# Changing a minibinder against a CARD domain-containing protein

The target was a CARD domain-containing protein from Percomorphaceae.

Target sequence: MAGMELRRVASQFVVKASGAVLHQLLDRLLEDGVLKDEERYSIRKEMLTRASKARRLIDCVIKKGHTASKKLIDHLQKIDPVLHHELGLTSAQPGMSGLSCDPNLLEEPRSSADH

Starting binder: SYYYYYYMIEEMLKEAKNFLEALEKDPSKKSKKEELEKLRQKLDKKEEEVKNKGVDEEDFKELAKEINKIEERFLN

Backbone model:
Amino acid sequence: MAGMELRRVASQFVVKASGAVLHQLLDRLLEDGVLKDEERYSIRKEMLTRASKARRLIDCVIKKGHTASKKLIDHLQKIDPVLHHELGLTSAQPGMSGLSCDPNLLEEPRSSADH
Amino acid sequence: SYYYYYYMIEEMLKEAKNFLEALEKDPSKKSKKEELEKLRQKLDKKEEEVKNKGVDEEDFKELAKEINKIEERFLN
């Protein structure tokens, strides 16, 4: 589950993600509707350290649930594929042995992750 | 309440120490291990100072600037 993958790699992400990567992730997640304007502004504050911004971003996305977490992982692969690889994150689409593009592959038994 | 800046400072210090520890374990950074240990000792001293006095927003901002300078020295 994407949220558990992000929890697994969170510390390495916080250590290694550059400010440029964080800035691009924030922009893409705002475009996706994963983040609201206020959330991006709060995370992007200049007074925060790079690591604090990274921690706030990844924690925020994890809390929003598996769909949000999957979107972060997908954006990271495009923005910084080296970091994506170093974190051991799985490329989802064509490299997987799952030839069925079945939407039911993702289990979504509820949506209380926004609590 | 009044724990807010103390908690934020403790979080920043924890993340900065995690950063230094990760660099210490990085084989490409072996030649810098003594510098990293000195920086860790600076962070430990700052953490002790924060425990012995009240802290506010200015303390938080000053520490964040110092931590950012430390991390910039080692990020590519």

All structures and outcomes here were predicted by computer, and none was measured.

## N18E, A64T and N68T

Combining N18E in binder helix 1 with A64T and N68T in helix 3 was computed to be unfavorable. Neither this variant nor the start docked reliably, so contacts offered no explanation. The start remained the reference, the best design so far.

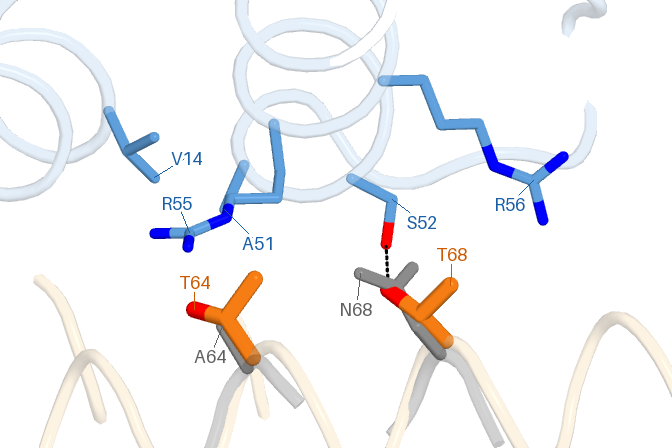
N68T and A64T near target A51, S52 and R55, with the old binder laid onto the new pose (old side chains gray, new orange, target residues blue). Here and below, any dashes link polar atoms that lie close in one sampled model; some don't hold up in repeat predictions, and the text doesn't count them.

## A64Q

A64Q was computed to be unfavorable. It put a longer, polar side chain on helix 3, and the binder's placement stayed uncertain.

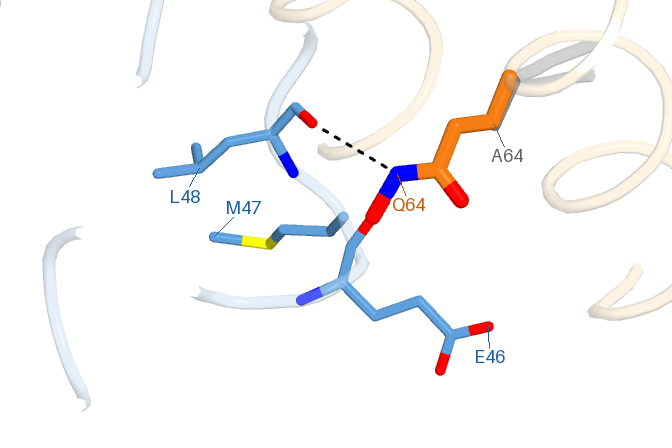
A64Q near target E46, M47 and L48, with the old binder laid onto the new pose.

## E15S

The prediction for E15S was unfavorable. Serine removed a negative charge from helix 1, but neither version had a dependable pose to interpret.

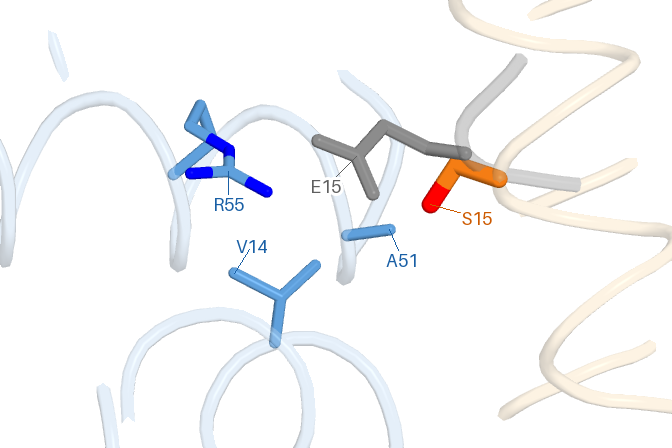
E15S beside target V14, A51 and R55.

## N18T

N18T was computed to be roughly neutral. Exchanging one small polar residue for another left the docking unresolved, and the change was not kept.

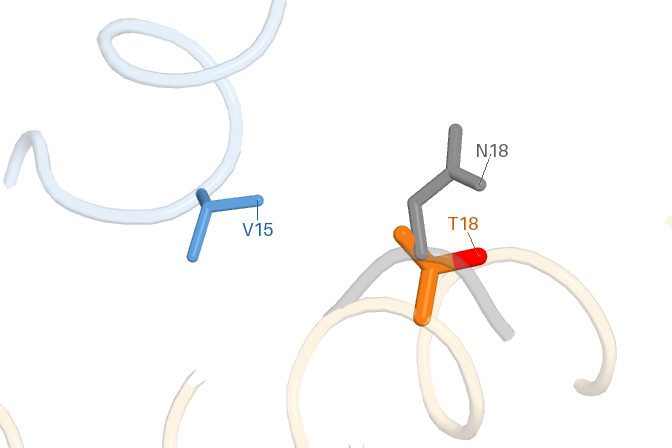
N18T beside target V15.

## F74Y

F74Y, in helix 3, was computed to be favorable and became the reference. The binder now adopted a credible pose, with helices 1 and 3 against the target. Y74 itself made no consistent target contact, so contacts did not explain why its added hydroxyl helped.

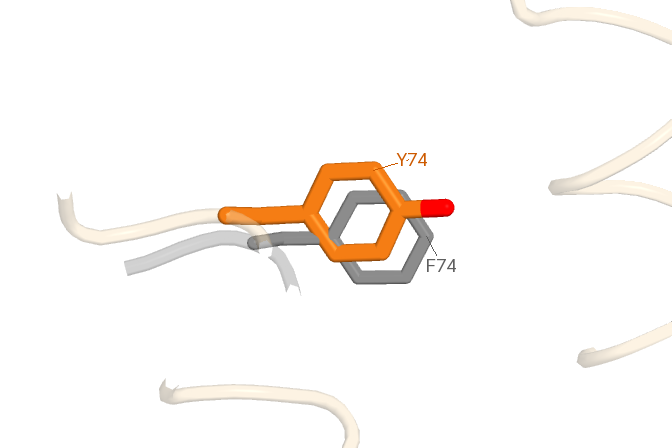
F74Y, with no target residue near enough to draw.

## L13I, K53G and E71Q

Together, L13I, K53G and E71Q were computed to be strongly unfavorable, and the pose became uncertain. Binder L13 in helix 1 and K53 in a loop had made no lasting target contact, whereas E71 in helix 3 had formed a salt bridge with target R50. That made its lost charge the likeliest cause.

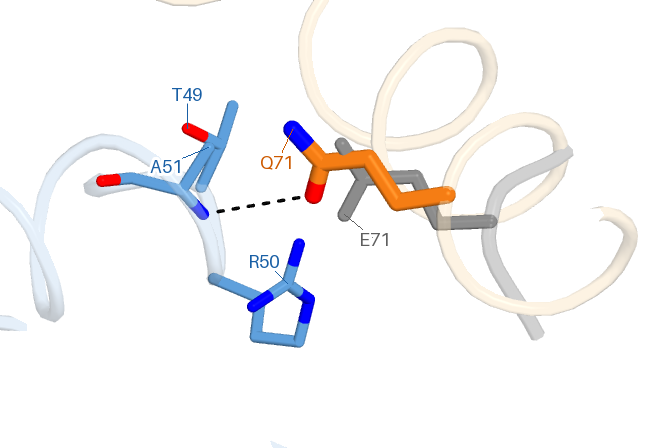
E71Q beside target T49, R50 and A51.

## A22V, I67V and E71H

The variant with A22V, I67V and E71H came out strongly unfavorable. In the reference, binder A22 rested against target V15, I67 against target T49, and E71 paired with target R50. Reliable docking vanished, but altered packing could not be separated from lost charge.

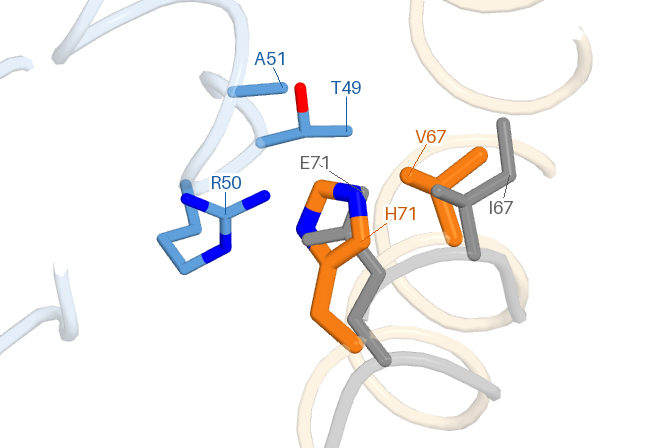
E71H and I67V near target T49, R50 and A51, overlaid on the reference pose.

## E71Q

Alone, E71Q was computed to be strongly unfavorable, and it sufficed to unsettle the pose. Glutamine is about the size of glutamate but neutral, which suggested that target R50 needed a negative partner here.

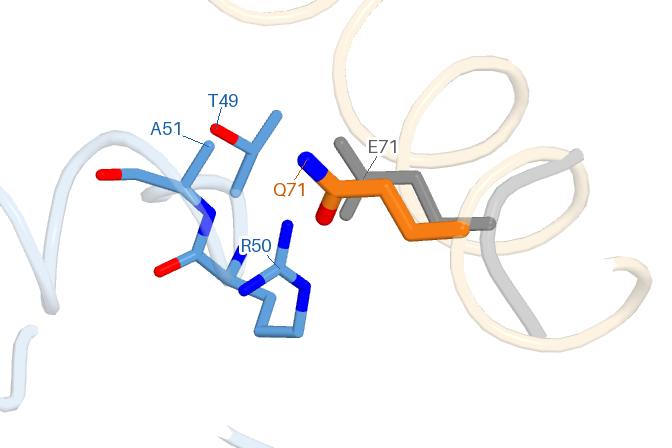
E71Q near target T49, R50 and A51, overlaid on the reference pose.

## F19M

For F19M, in helix 1, the prediction was strongly unfavorable. The phenylalanine ring had lain against target V15, and with methionine no clear pose emerged. A flexible hydrophobic chain apparently could not replace the flat, rigid ring.

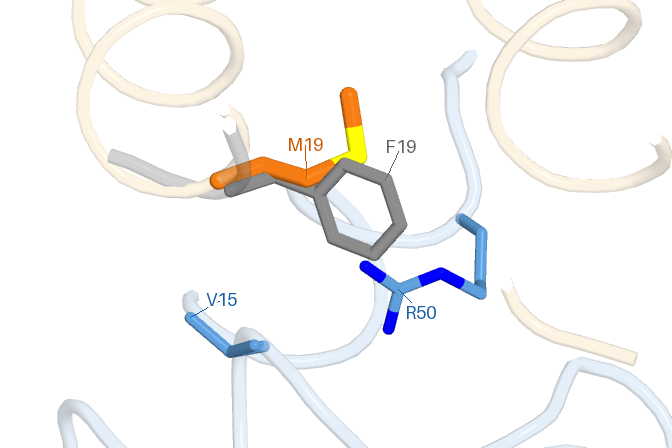
F19M near target V15 and R50, overlaid on the reference pose.

## F19R, F60I and E71I

F19R, F60I and E71I were jointly computed to be strongly unfavorable. They put a charge where F19 had met target V15, shrank the side chain covering target M47 and L48, and removed the acid facing target R50. Any of these might have contributed to the uncertain docking that followed.

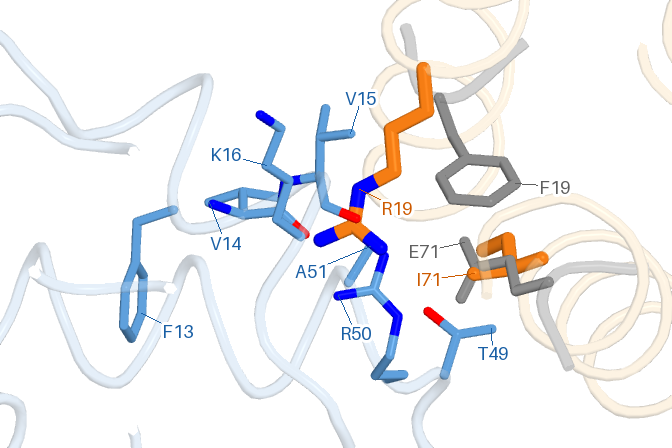
F19R and E71I near target V15 and R50, overlaid on the reference pose.

## F19Y

F19Y was computed to be unfavorable, though less so than F19M. Tyrosine retained the ring that had touched target V15, perhaps limiting the damage, but the pose still became unreliable. Its hydroxyl may have been poorly accommodated at this nonpolar contact.

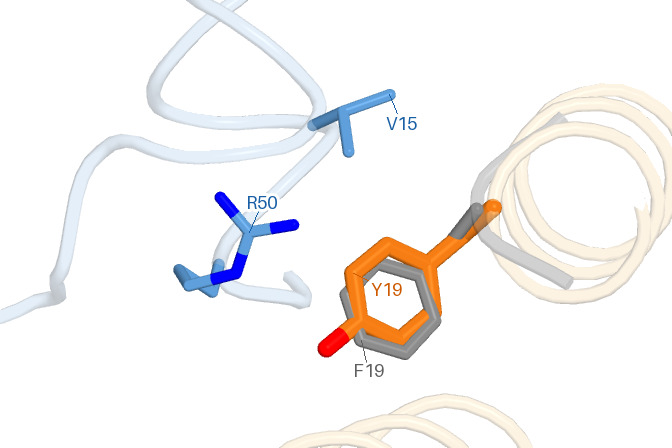
F19Y near target V15 and R50, overlaid on the reference pose.

## E15F, A22W and L75D

Making E15F, A22W and L75D together gave a strongly unfavorable prediction, with no trustworthy pose. Binder E15 had touched target A51 and formed a salt bridge with R55, which phenylalanine cannot do. Tryptophan added bulk where A22 had met target V15, and aspartate replaced a leucine lying against target K16 and R50. Each was a plausible cost.

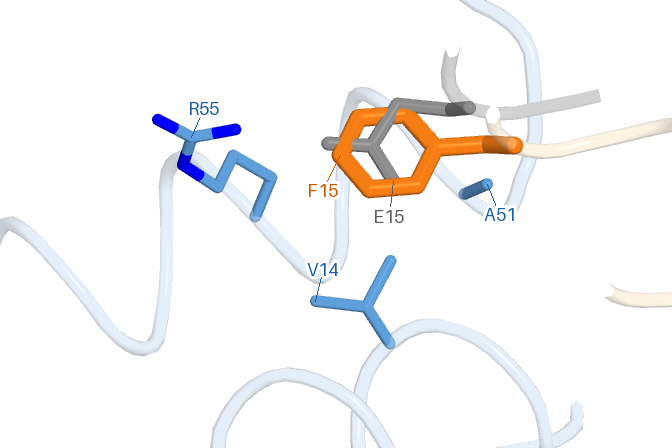
E15F beside target V14, A51 and R55.

## A22W, A64N and N68Q

The combination of A22W, A64N and N68Q was computed to be strongly unfavorable and left the placement unclear. Binder A64 had only grazed target M47 and T49, while N68 had contacted target T49 and hydrogen-bonded to the backbone of R50. Longer glutamine may have spoiled that bond, or tryptophan may have crowded target V15.

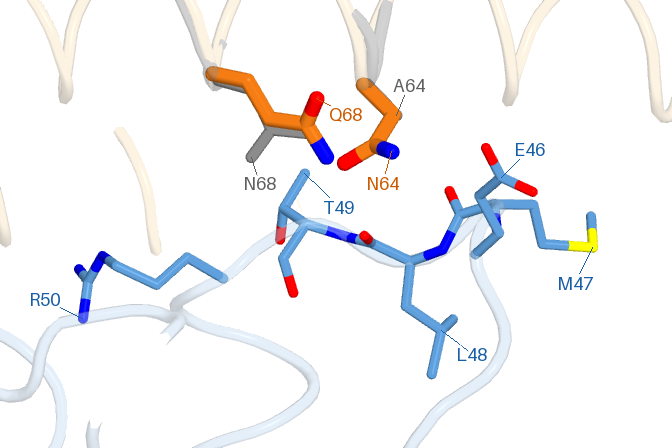
N68Q and A64N near target M47, T49 and R50, overlaid on the reference pose.

## E15D, D44L and F60I

Together, E15D, D44L and F60I were computed to be strongly favorable, and all three joined F74Y in the reference. The shorter D15 kept the contact with target A51 and the salt bridge with R55. Binder position 44, in helix 2, had no steady target partner before or after. I60 merely brushed target M47, where F60 had packed against both M47 and L48.

Elsewhere, binder M8 reached target M47, and E11 gained a hydrogen bond to target S52 and a salt bridge with R55, while A22 lost contact with target V15. The shorter acid may have let helix 1 settle differently, but no change was tested alone.

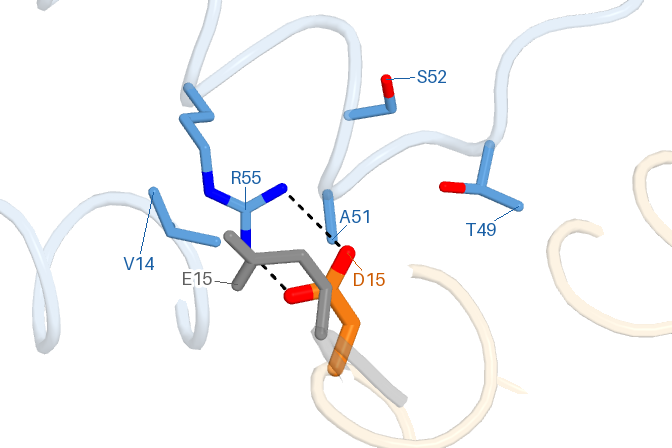
E15D beside target A51, S52 and R55.

## N18L

N18L was computed to be strongly favorable and was carried into the reference. Asparagine had scarcely reached target V15, whereas leucine nestled against target S11, V14 and V15. This largely nonpolar helical patch probably rewarded a larger hydrophobic side chain, consistent with threonine doing little in the starting design.

Along helix 1, binder Y4 gained a hydrogen bond to target K45, Y5 met target M47, and M8 met target L48. Binder E11 lost its side-chain bond to target S52 and its salt bridge with R55.

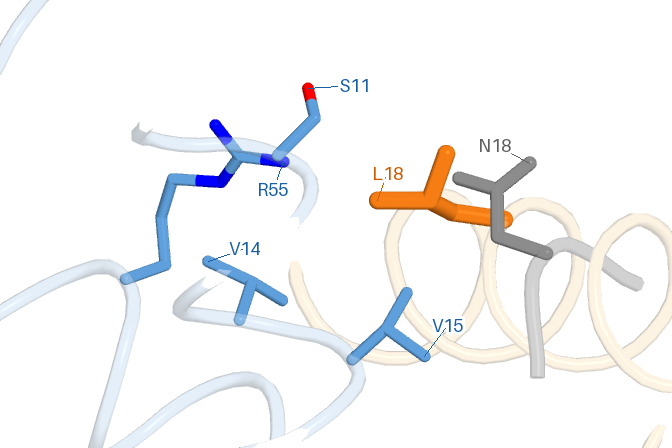
N18L beside target S11, V14 and V15.

## M8K

The computed effect of M8K was strongly unfavorable. Methionine had packed against target loop residues M47 and L48, and with lysine the binder no longer docked convincingly. Burying a charge against those greasy side chains was probably costly.

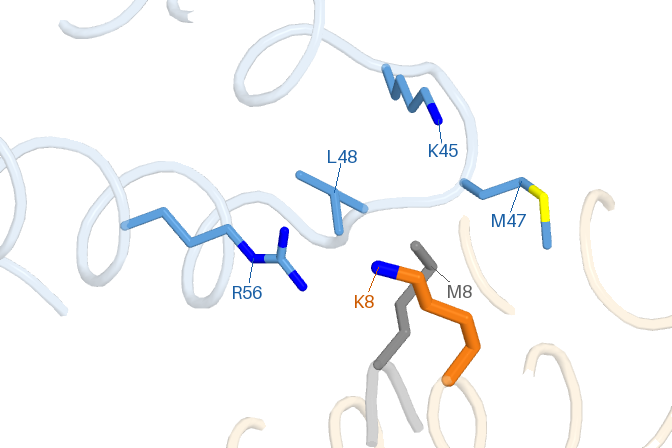
M8K beside target K45, M47, L48 and R56.

## E11Q

E11Q was computed to be strongly unfavorable. In the reference, E11 formed a salt bridge with target R56, and its backbone hydrogen-bonded to target S52. Q11 only skimmed target R55. Binder Y5 also lost target M47, and binder M8 and M12 lost target L48, suggesting that the charge had helped hold this stretch of helix 1 in place.

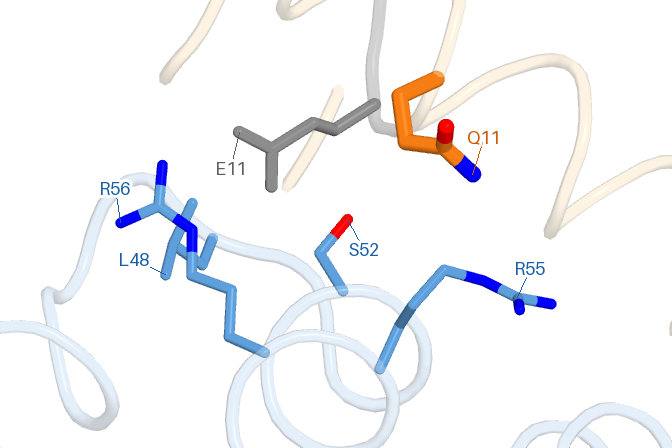
E11Q beside target S52, R55 and R56.

## Y4E, N68W and E71Q

With Y4E, N68W and E71Q, the prediction was strongly unfavorable. E4 formed a salt bridge with target K45 in place of tyrosine's hydrogen bond and packing. W68 still touched target T49 and R50 and reached target K53, but lost the bond to the R50 backbone. Q71 traded its salt bridge for packing and backbone-mediated hydrogen bonds with target R50 and A51.

Binder E72 now paired with target R50, L75 lost contact with that arginine, and A64 shifted from target T49 to M47. The new contacts apparently did not repay the losses. E71Q was a suspect, given its earlier result, but was not isolated here.

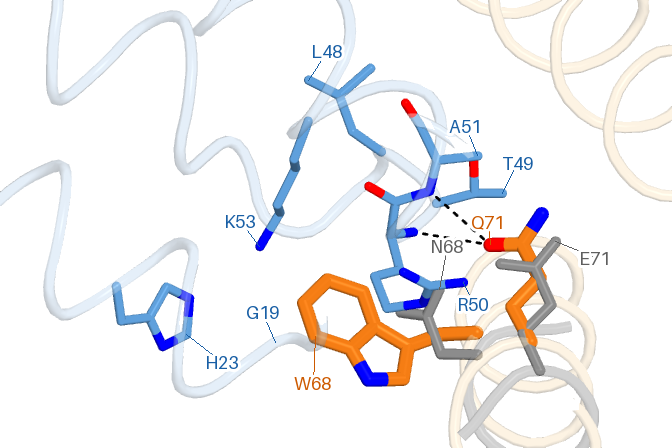
N68W and E71Q beside target T49, R50, A51 and K53.

## The resulting design

The best design carried E15D, N18L, D44L, F60I and F74Y. It was computed to be far more favorable than the start, with a confidently predicted interface.

Its sequence: SYYYYYYMIEEMLKDAKLFLEALEKDPSKKSKKEELEKLRQKLLKKEEEVKNKGVDEEDIKELAKEINKIEERYLN

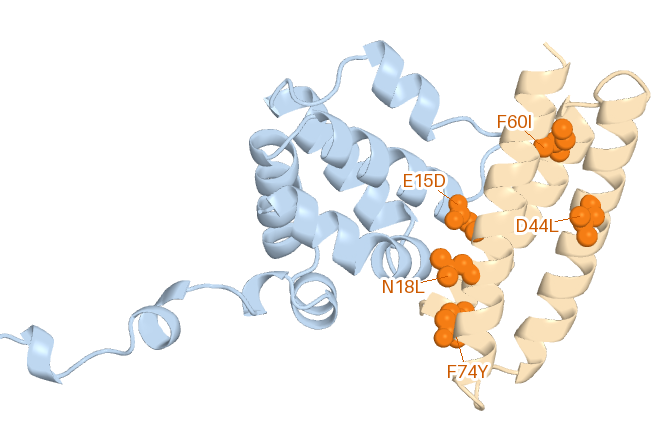
The whole final complex, with the target pale blue, the binder pale orange and side chains that differ from the start as orange spheres.

## What this target wants from a binder

The predictions favored acids facing the target's arginines: binder E11 at R56, D15 at R55 and E71 at R50. The evidence was clearest at positions 11 and 71, where even glutamine was strongly unfavorable.

They also favored hydrophobic cover on two target patches. Binder L18 and F19 covered the helix around target V15, while binder M8, supported by Y5, M12 and I60, covered the loop around target M47 and L48. Binder Y4, A22, A64, I67, N68 and L75 added contacts, though their individual requirements were less certain.

The changes to avoid, by these predictions, were neutralizing those acids, putting lysine at binder position 8, and replacing F19, even with methionine or tyrosine. Larger residues at binder positions 22 and 68 also looked risky, but appeared only alongside other changes.